# Substitutions at a nanobody's interface with a GIY-YIG domain protein

The target is a GIY-YIG domain-containing protein from Pseudomonadota, or possibly one domain of it: MPLDYVVYKLTFPNGKIYVGKDIGAQGHSLRYFGSWDNELVQKDFSDEQLRDFSIRKEIIFESKSKTEVSKKEGELILQLRSNVPSIGYNMTHRSQLSN

The starting binder is a nanobody of 119 residues: EVQLVESGGGLVQPGRSLTLSCAASGFTVLRYPMGWYRQAPGKQRELVAAIFGATTNYADSVKGRFTISRDNAKNSIYLQMNSLRPEDTALYYCARRDTDGYGDEYFYWGQGTQVTVSS

Here is the predicted structure of the unmutated complex.
Amino acid sequence: MPLDYVVYKLTFPNGKIYVGKDIGAQGHSLRYFGSWDNELVQKDFSDEQLRDFSIRKEIIFESKSKTEVSKKEGELILQLRSNVPSIGYNMTHRSQLSN
Amino acid sequence: EVQLVESGGGLVQPGRSLTLSCAASGFTVLRYPMGWYRQAPGKQRELVAAIFGATTNYADSVKGRFTISRDNAKNSIYLQMNSLRPEDTALYYCARRDTDGYGDEYFYWGQGTQVTVSS
């Protein structure tokens, strides 16, 4: 039976995190790497560290509703502070809308 | 300049094995999520396997049969394909996956190497 839609948390070897969602037809498979800020990850790990580097993935919320999962992802990014560069690899939202 | 050059495709019988290679230049493969993707005629390109650091991921359809690996000295990634089936027939691409932390992704693609599995 396919898994529900999920919010997941990745933990990098330095303890920093990334929060993402999986709402695709393929479910929350580990074959989907997150869309973390890779420029920041590049700065945090040497080549030696990357050779032995593993990322842990945890499912931290699941629902049959895409809307609930998308809302929960945003809430958990803020709650866990994964968009603060010293804590995680999420970016904040883009520049404010022009009105 | 980022370049990815795939090789190792060919025509094989079901149940046989092939190894695909991807030589990269202009960047270090260790430092980026890398992957193999495939596209059969009339279908969308799909992920087959990915590697970053020591972490690997596989599409469900290839788990236990395919293995992705990296050789840092040759700046290359490989796909070992065992127990090949006709449904594995596709153009196989090597890719570097760039991400920005906002949910966006961008790929650098190679030219592809054809794998045909036919009795």
């Amino acid at each position: 039976m396919p898994l529900d839609y999920v919010v997941y948390k990745l933990t990098f070897p330095n303890g920093k995190i990334y929060v993402g969602k999986d709402i695709g037809a393929q479910g929350h498979s580990l074959r989907y790497f997150g869309s973390w800020d890779n420029e920041l990850v590049q700065k945090d790990f040497s080549d030696e560290q990357l050779r032995d580097f593993s990322i842990r993935k945890e499912i931290i919320f699941e629902s049959k509703s895409k809307t609930e999962v998308s809302k929960k992802e945003g809430e958990l990014i803020l709650q866990l502070r994964s968009n603060v560069p010293s804590i995680g690899y999420n970016m904040t939202h883009r520049s404010q809308l022009s009105n | 300049e980022v370049q990815l050059v795939e090789s190792g495709g060919g025509l094989v019988q079901p149940g046989r094995s092939l190894t695909l290679s991807c030589a990269a230049s202009g960047f270090t493969v260790l430092r980026y999520p890398m992957g193999w993707y495939r596209q059969a005629p009339g279908k969308q390109r799909e992920l087959v396997a990915a590697i970053f650091g020591a972490t690997t991921n596989y599409a469900d359809s290839v788990k236990g049969r395919f293995t992705i690996s990296r050789d840092n000295a040759k700046n290359s990634i490989y796909l070992q394909m065992n127990s090949l089936r006709p449904e594995d027939t596709a153009l196989y691409y090597c890719a570097r996956r760039d991400t920005d932390g906002y949910g966006d992704e961008y790929f650098y693609w190679g030219q592809g190497t054809q794998v045909t599995v036919s009795s």

The site combines a target loop containing Phe33, Ser35 and Trp36, a partly helical stretch from Asn38 to Ile55, and a separate loop around Met91. Of the nanobody's three binding loops, CDR1 faces target Gln42, Asp47 and Leu50, CDR2 lies against target Phe33 and Phe53, and CDR3 reaches target Ser35, Trp36 and Met91. Residues are numbered sequentially along each chain, without an antibody numbering scheme.

All structures and binding outcomes here are computed predictions, not experimental measurements. Each trial begins from the best design so far and is compared with it.

## CDR3 and the surface around target Phe33

Trial 1 makes Glu105Asp, and the variant is predicted to bind about as tightly as the starting design. The CDR3 glutamate has no stable partner, while the shorter aspartate hydrogen bonds to target Ser35. An exposed hydrogen bond competes with water, which may explain why this one adds little. The substitution is not kept.

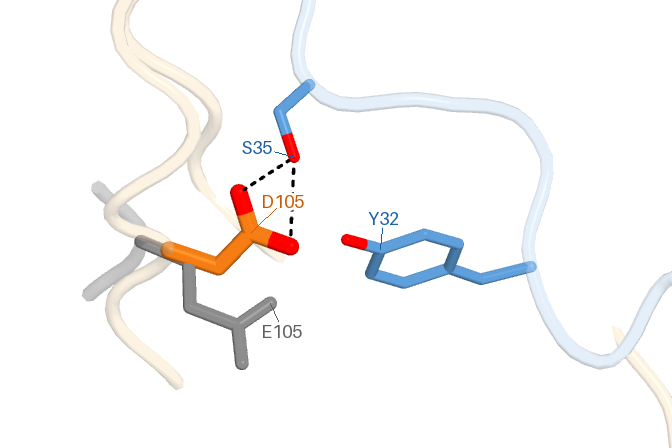
Glu105Asp, with the old side chain in gray, the new one in orange, and target Tyr32 and Ser35 in blue. The close-ups each come from a single predicted structure, whose polar contacts are dashed; the description keeps to bonds found in a majority of the models.

Trial 2 pairs Thr55Val with Gly101Glu, and predicted affinity declines. In CDR2, valine extends the threonine's packing from target Phe33 to Phe53 and Ser54. In CDR3, however, glutamate gives up the glycine's backbone hydrogen bonds to target Ser35, Trp36 and Met91. Glycine can adopt backbone shapes that other residues resist, so its loss is the likelier cause, though neither substitution is tested alone.

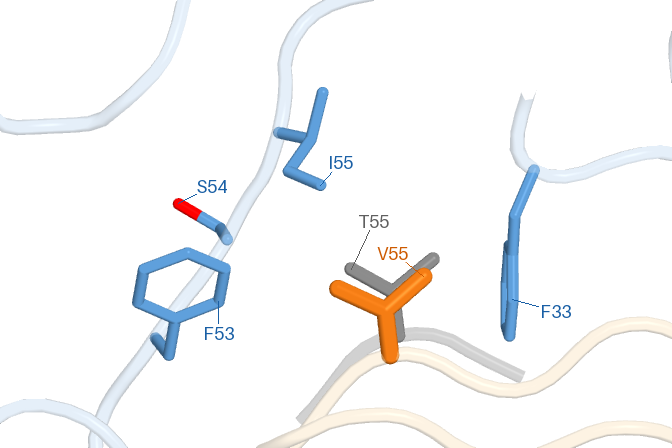
Thr55Val beside target Phe33, Phe53, Ser54 and Ile55.

For trial 3, Phe52Thr with Gly101Thr, the computed change in binding is a large decrease. The binder's Phe52, in CDR2, normally sits among target Phe33, Trp36, Leu50, Phe53 and Ile55. A small, polar threonine probably cannot fill that hydrophobic space, and the backbone bonds of Gly101 are also at risk. The variant cannot be placed reliably on the target, so its contacts are unknown.

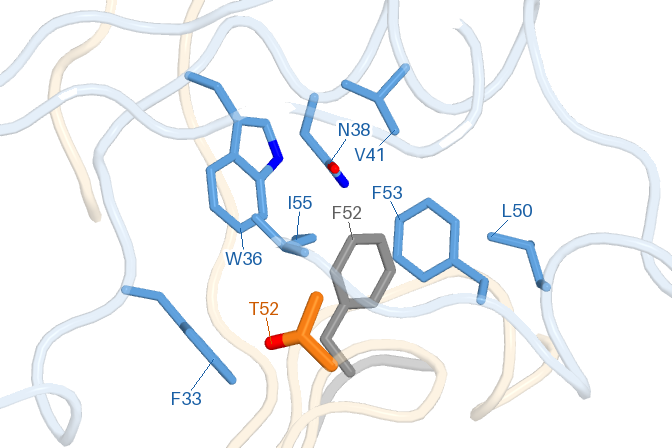
Phe52Thr laid onto the earlier pose, among target Phe33, Trp36, Leu50 and Phe53.

Trial 4 makes Thr28Asn and Thr55Met, and the variant is expected to bind more tightly. In CDR1, Asn28 just brushes target Asp47, where threonine has no lasting contact. Met55 keeps the contact with target Phe33 and adds Phe53, Ser54 and Ile55. Its long, flexible, nonpolar side chain plausibly suits this surface, although the gain belongs to the pair. Both are carried forward.

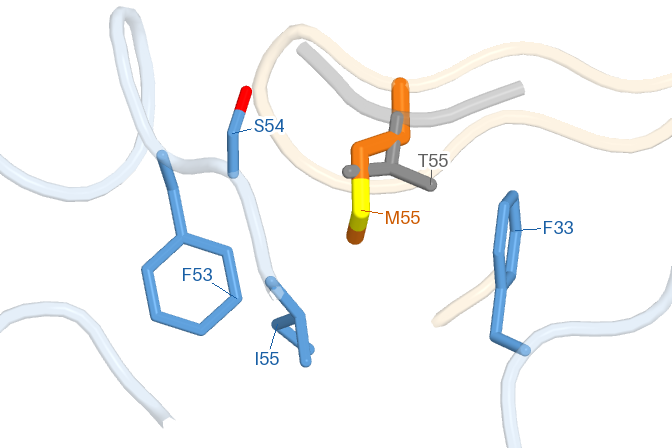
Thr55Met with target Phe33, Phe53, Ser54 and Ile55.

Trial 5, Tyr102Asn, brings an improvement in predicted affinity and is kept. The CDR3 tyrosine lies against target Met91, Thr92 and His93, whereas asparagine retains only Met91. The backbone of binder Gly103 gains a hydrogen bond to target Tyr18, but other CDR3 backbone bonds disappear. The contacts do not clearly explain the gain, and they show that a side chain can touch less of the target yet fare better.

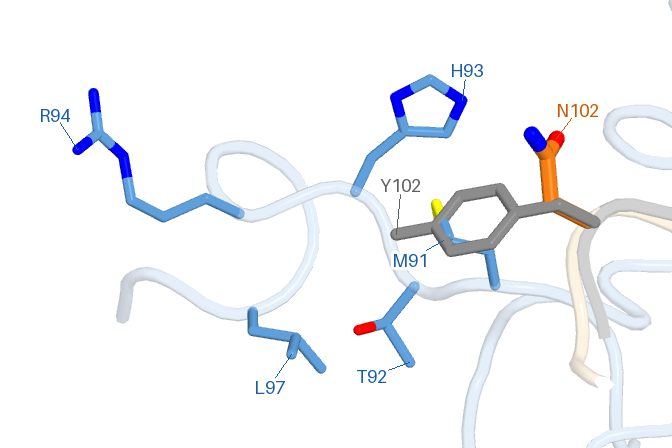
Tyr102Asn near target Met91, Thr92, His93 and Arg94.

## The target's Asp47 helix and Met91 loop

With Arg31Tyr, Thr56Met and Tyr58Trp in trial 6, modelled binding decreases. The binder's Arg31 forms a salt bridge with target Asp47 and hydrogen bonds to the backbone of target Gln42 and Phe45. Tyrosine still packs here and hydrogen bonds to Asp47, but has no positive charge. Binder positions 56 and 58 only graze the target before and after, which points to the lost arginine as the probable cause.

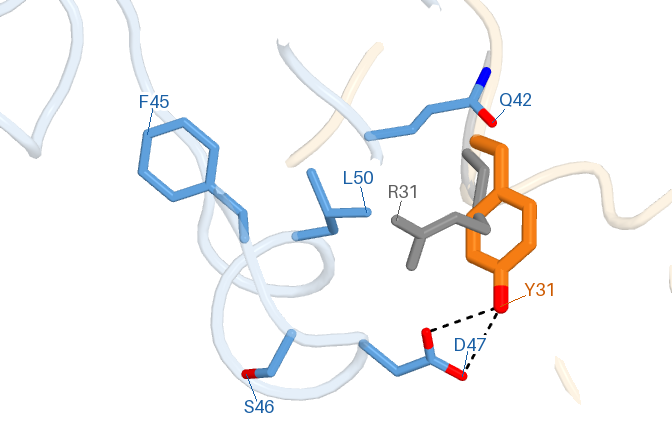
Arg31Tyr beside target Gln42, Phe45, Asp47 and Leu50.

Trial 7 combines Arg97Leu, Asp100Lys and Gly101Asn in CDR3, and the variant is predicted to bind less tightly. Leucine loses the arginine's packing against target Tyr32 and its hydrogen bond to the backbone of Gly34. Lysine loses the aspartate's backbone bond to target Trp36. Asn101 trades a backbone bond to target Met91 for packing there and hydrogen bonds to Tyr18 and Tyr89, apparently too little to compensate.

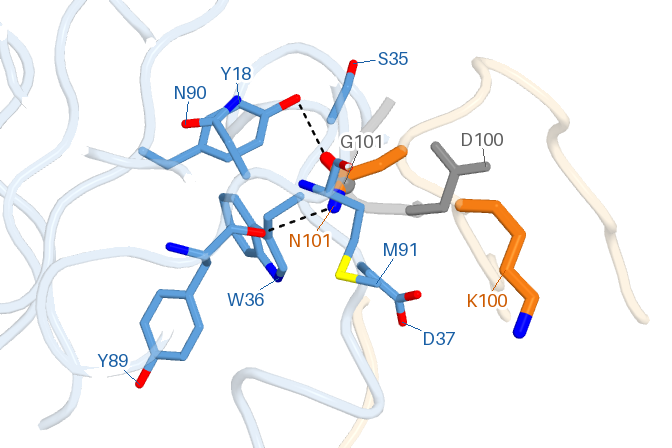
Gly101Asn and Asp100Lys with target Tyr18, Trp36, Tyr89 and Met91.

Trial 8, Gly53Gln with Gly101Ala, gives a steep decline in predicted affinity. In CDR2, Gly53 lightly touches target Leu50, Arg51 and Phe53. Glutamine rests against Phe53, but the nanobody shifts and its Ala54 loses a backbone bond to that residue. Ala101 also loses the backbone bond to target Met91. Either new side chain may be crowding a close approach.

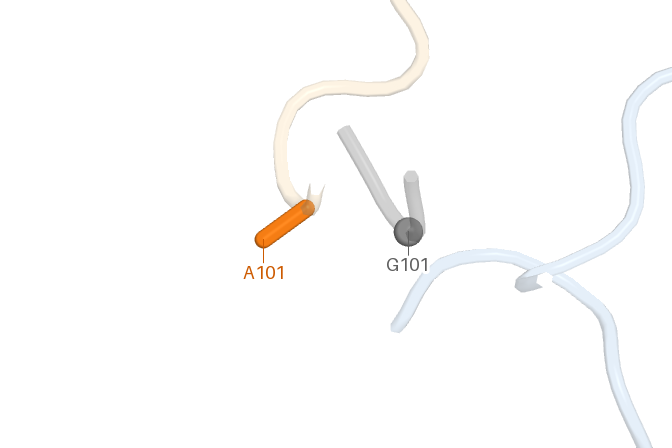
Gly101Ala, with the old binder laid onto the new pose and no target residue near enough to draw.

For Asn28Thr, Met55Val and Gly101Tyr in trial 9, the computed result is a large decrease in binding. Thr28 gives up only a faint contact with target Asp47, and valine reaches the same target residues as methionine. Tyr101 loses the backbone bond to target Met91 and merely skims Thr92 and Arg94, while binder Asp100 loses its bond to target Trp36. A bulky ring disturbing CDR3 is a reasonable reading.

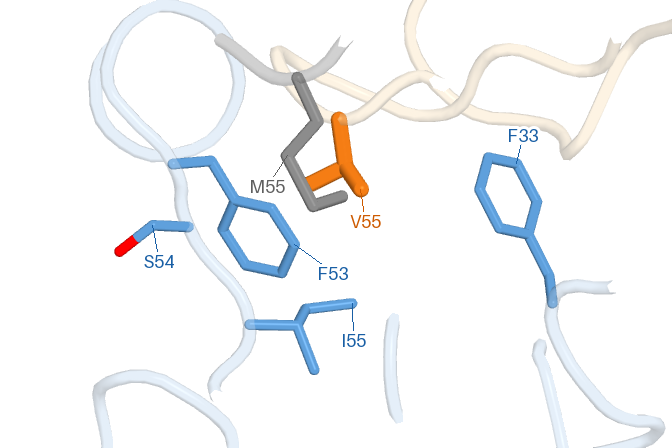
Met55Val against target Phe33, Phe53, Ser54 and Ile55.

Trial 10 makes Tyr32Asn and Asn102Asp, and the variant is expected to bind less tightly. The CDR1 tyrosine only brushes target Asn38. Its replacement hydrogen bonds to target Gln42, while binder Arg31 loses a bond to that residue. Asp102 touches target Met91 just as asparagine does. Removing a ring or putting a charge beside methionine could each cost something, but the contacts do not settle it.

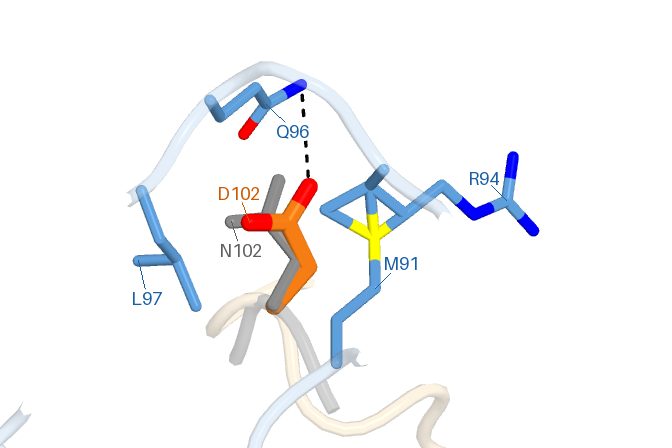
Asn102Asp near target Met91, Arg94, Gln96 and Leu97.

## CDR2 and its neighbours around target Leu50 and Phe53

Trial 11 combines Met55Thr, Asn57Gly and Asn102Tyr, and predicted affinity falls far below that of the best design so far. Thr55 hydrogen bonds to the backbone of target Ile55 but packs only against Phe33. Gly57 loses the asparagine's packing against target Arg31 and Phe33, along with its bond to the backbone of that arginine. Tyr102 adds a contact with target Arg94, yet reverses the substitution favored in trial 5. Several losses probably add up.

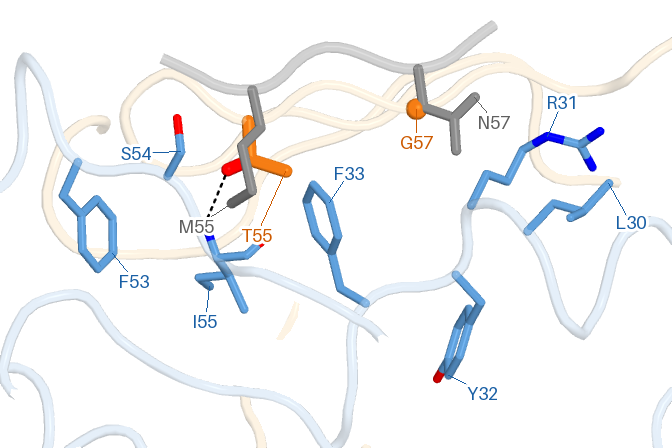
Met55Thr and Asn57Gly with target Arg31, Phe33, Phe53 and Ile55.

Trial 12 tests Gly53Leu alone, and modelled binding decreases sharply. Leucine presses against target Leu50 and Phe53, which glycine hardly reaches. Meanwhile CDR1 loosens: binder Leu30 loses target Asp47, and binder Pro33 loses target Trp36. Leucine seems too bulky to fit here without disturbing its neighbours, so judge a new contact together with what changes around it.

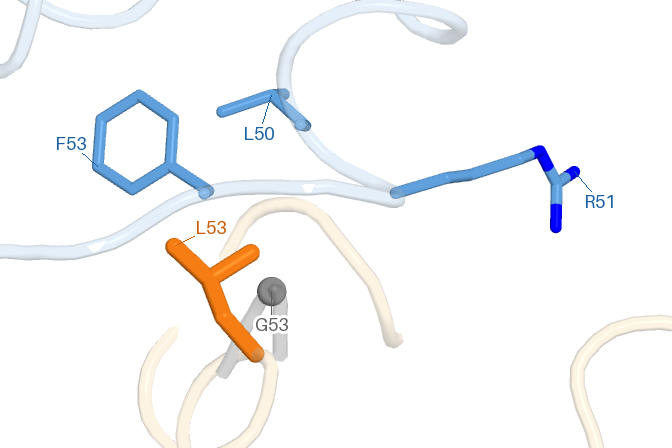
Gly53Leu beside target Leu50, Arg51 and Phe53.

Trial 13 makes Gly53Glu, Asn57Gln and Gly101His, and the variant is predicted to bind far less tightly. The nanobody adopts a different pose, with Glu53 against target Lys71, Gln57 at target Leu78 and Asn83, and His101 grazing target Ile23 and Gly24. All three positions have left their former partners, suggesting that the original fit is disrupted.

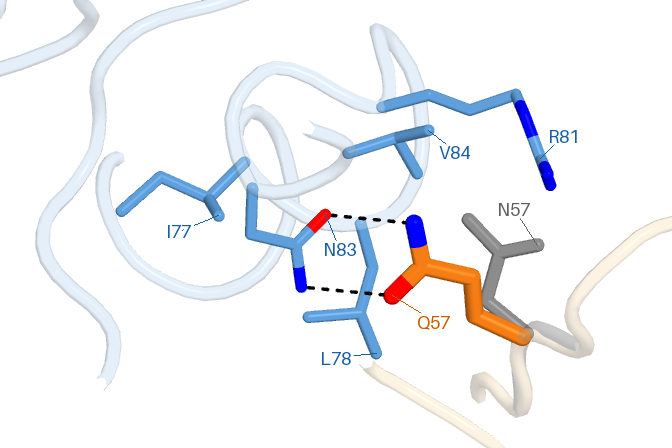
Asn57Gln, with the old binder laid onto the new pose, near target Leu78, Arg81 and Asn83.

Trial 14, Arg31Thr with Asp104Glu, produces a large decline in computed affinity. Threonine keeps none of the arginine's contacts, including the salt bridge to target Asp47, and the nanobody docks differently. In that pose Glu104 touches target Ser35, whereas the original aspartate has no stable partner. As in trial 6, the result suggests that binder Arg31 is an anchor.

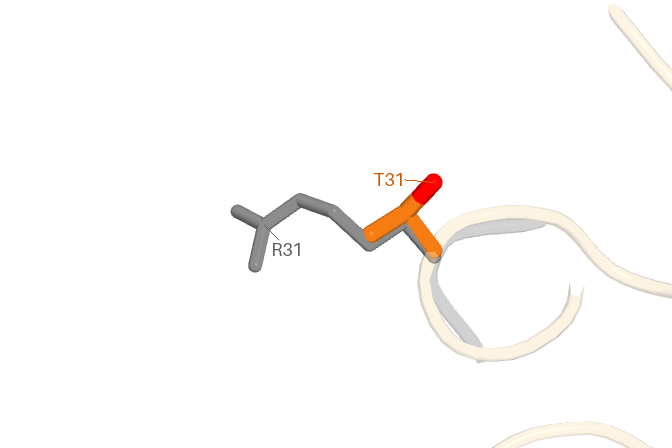
Arg31Thr, with the old binder laid onto the new pose and no target residue within drawing range.

For trial 15, with Ile51Arg, Gly53Met and Thr56Val, predicted binding drops greatly. Binder positions 51 and 56 only skim target Phe33 in either form. Met53 lies against target Leu50 and Phe53, while binder Phe52 loses its own contact with Phe53. This resembles the crowding suspected with leucine, though an arginine replacing the hydrophobic Ile51 could also unsettle CDR2.

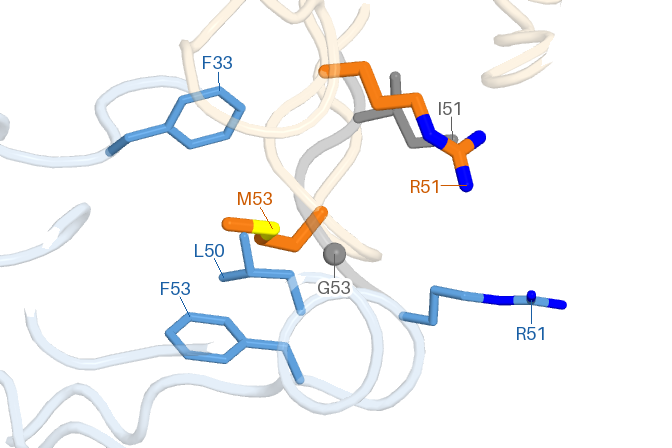
Gly53Met and Ile51Arg with target Phe33, Leu50, Arg51 and Phe53.

Trial 16 makes Gly53Ala, Asp100Arg and Glu105Asp, and the variant is expected to bind more tightly. Alanine turns the glycine's light touch into packing against target Leu50 and Phe53, and binder Ala54 switches its backbone bond from Phe53 to Leu50. A methyl group may fit where longer side chains crowd. Arg100 loses the aspartate's backbone bond to target Trp36 but lies loosely near the acidic Asp37, and Asp105 gains a hydrogen bond to target Ser35. Glu105Asp alone makes no clear difference in trial 1, but the credit here cannot be divided. All three are carried forward.

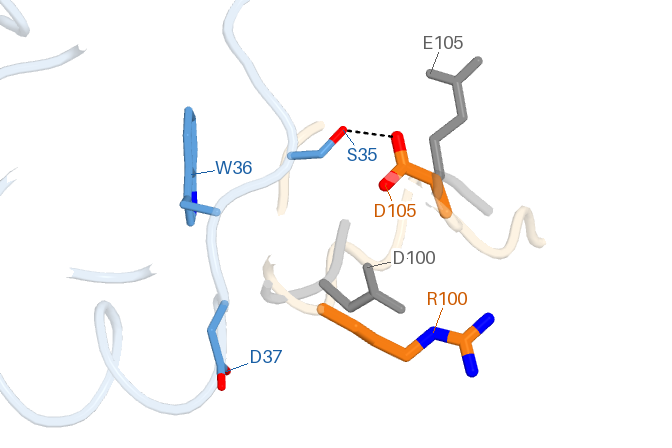
Asp100Arg and Glu105Asp beside target Ser35, Trp36 and Asp37.

## Where CDR1 and CDR2 meet the target

Trial 17 pairs Phe52Leu with Ala53Glu, and predicted affinity declines steeply. Both positions leave the hydrophobic patch around target Phe53 as the nanobody takes a different pose. Leu52 now touches target Gly74 and Glu75, while Glu53 forms a salt bridge with target Lys71 but sits near the like charge of Glu75. Removing a ring and adding a charge probably suits the original patch poorly.

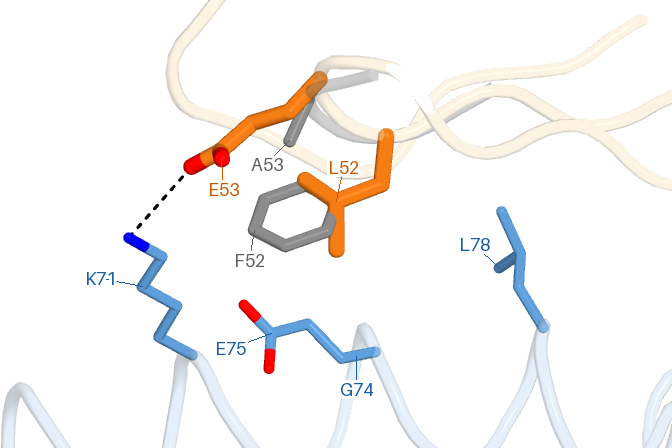
Phe52Leu and Ala53Glu, with the old binder laid onto the new pose, near target Lys71, Gly74 and Glu75.

With Leu30Met and Arg31Leu in trial 18, computed binding shows a large decrease. In the best design so far, binder Leu30 rests on target Asp47, Leu50 and Arg51, beside the salt bridge made by binder Arg31. No dependable pose emerges for the variant, so there are no new contacts to read. Leucine cannot supply the arginine's charge or side-chain hydrogen bonds, which is a likely contributor.

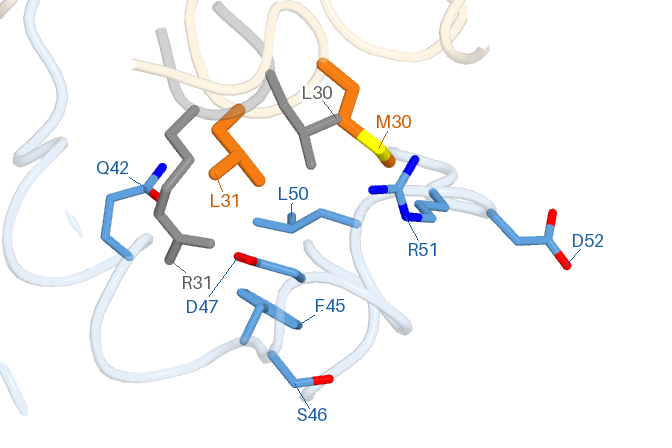
Arg31Leu and Leu30Met with target Gln42, Asp47, Leu50 and Arg51.

Trial 19 makes Pro33Thr and Phe52Ile, and the variant is predicted to bind far less tightly. Threonine loses the proline's faint contacts with target Trp36 and Asn38. Isoleucine still meets target Phe33 and Trp36 but no longer reaches Phe53. Hydrophobicity alone may not replace the ring's shape, and losing proline's rigidity could also matter.

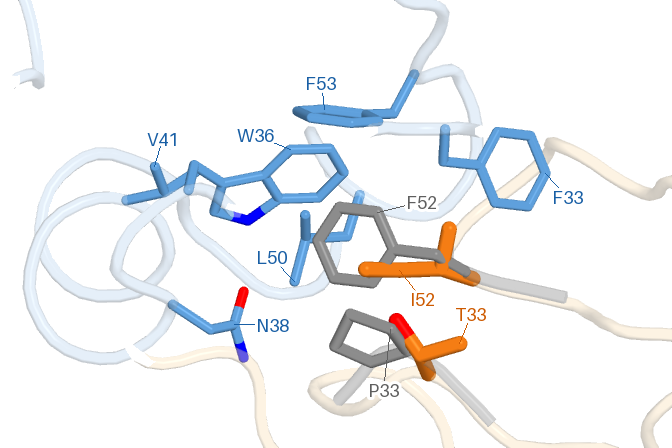
Phe52Ile and Pro33Thr among target Phe33, Trp36, Asn38 and Phe53.

## The whole interface

The best design overall comes from trial 16 and is predicted to bind far more tightly than the start, with a confidently modelled interface. It carries Thr28Asn, Gly53Ala, Thr55Met, Asp100Arg, Tyr102Asn and Glu105Asp.

Its sequence is: EVQLVESGGGLVQPGRSLTLSCAASGFNVLRYPMGWYRQAPGKQRELVAAIFAAMTNYADSVKGRFTISRDNAKNSIYLQMNSLRPEDTALYYCARRDTRGNGDDYFYWGQGTQVTVSS

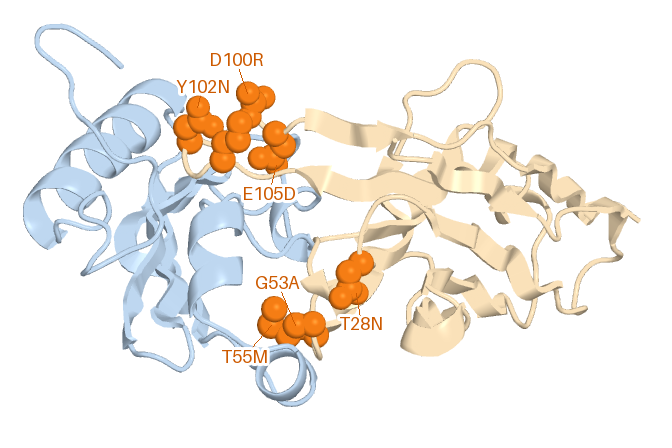
The final complex, with the target in pale blue, the binder in pale orange, and side chains that differ from the start as orange spheres.

The predictions favor a close hydrophobic fit between CDR2 and the target's Phe33, Trp36, Leu50 and Phe53. On the binder, that means an aromatic Phe52, a small alanine at position 53 and a flexible, nonpolar Met55, with Asn57 retained alongside. In CDR1 they favor Leu30 and a positively charged Arg31 facing target Asp47. In CDR3 they favor Arg97 and Gly101, which hydrogen bond to the target's backbone, and asparagine over tyrosine at position 102.

Avoid long or charged side chains at binder position 53, smaller replacements for Phe52, uncharged replacements for Arg31, and added bulk at Gly101. Most of these preferences are inferred from combined substitutions. The most direct predicted evidence is for asparagine at position 102 and against leucine at position 53.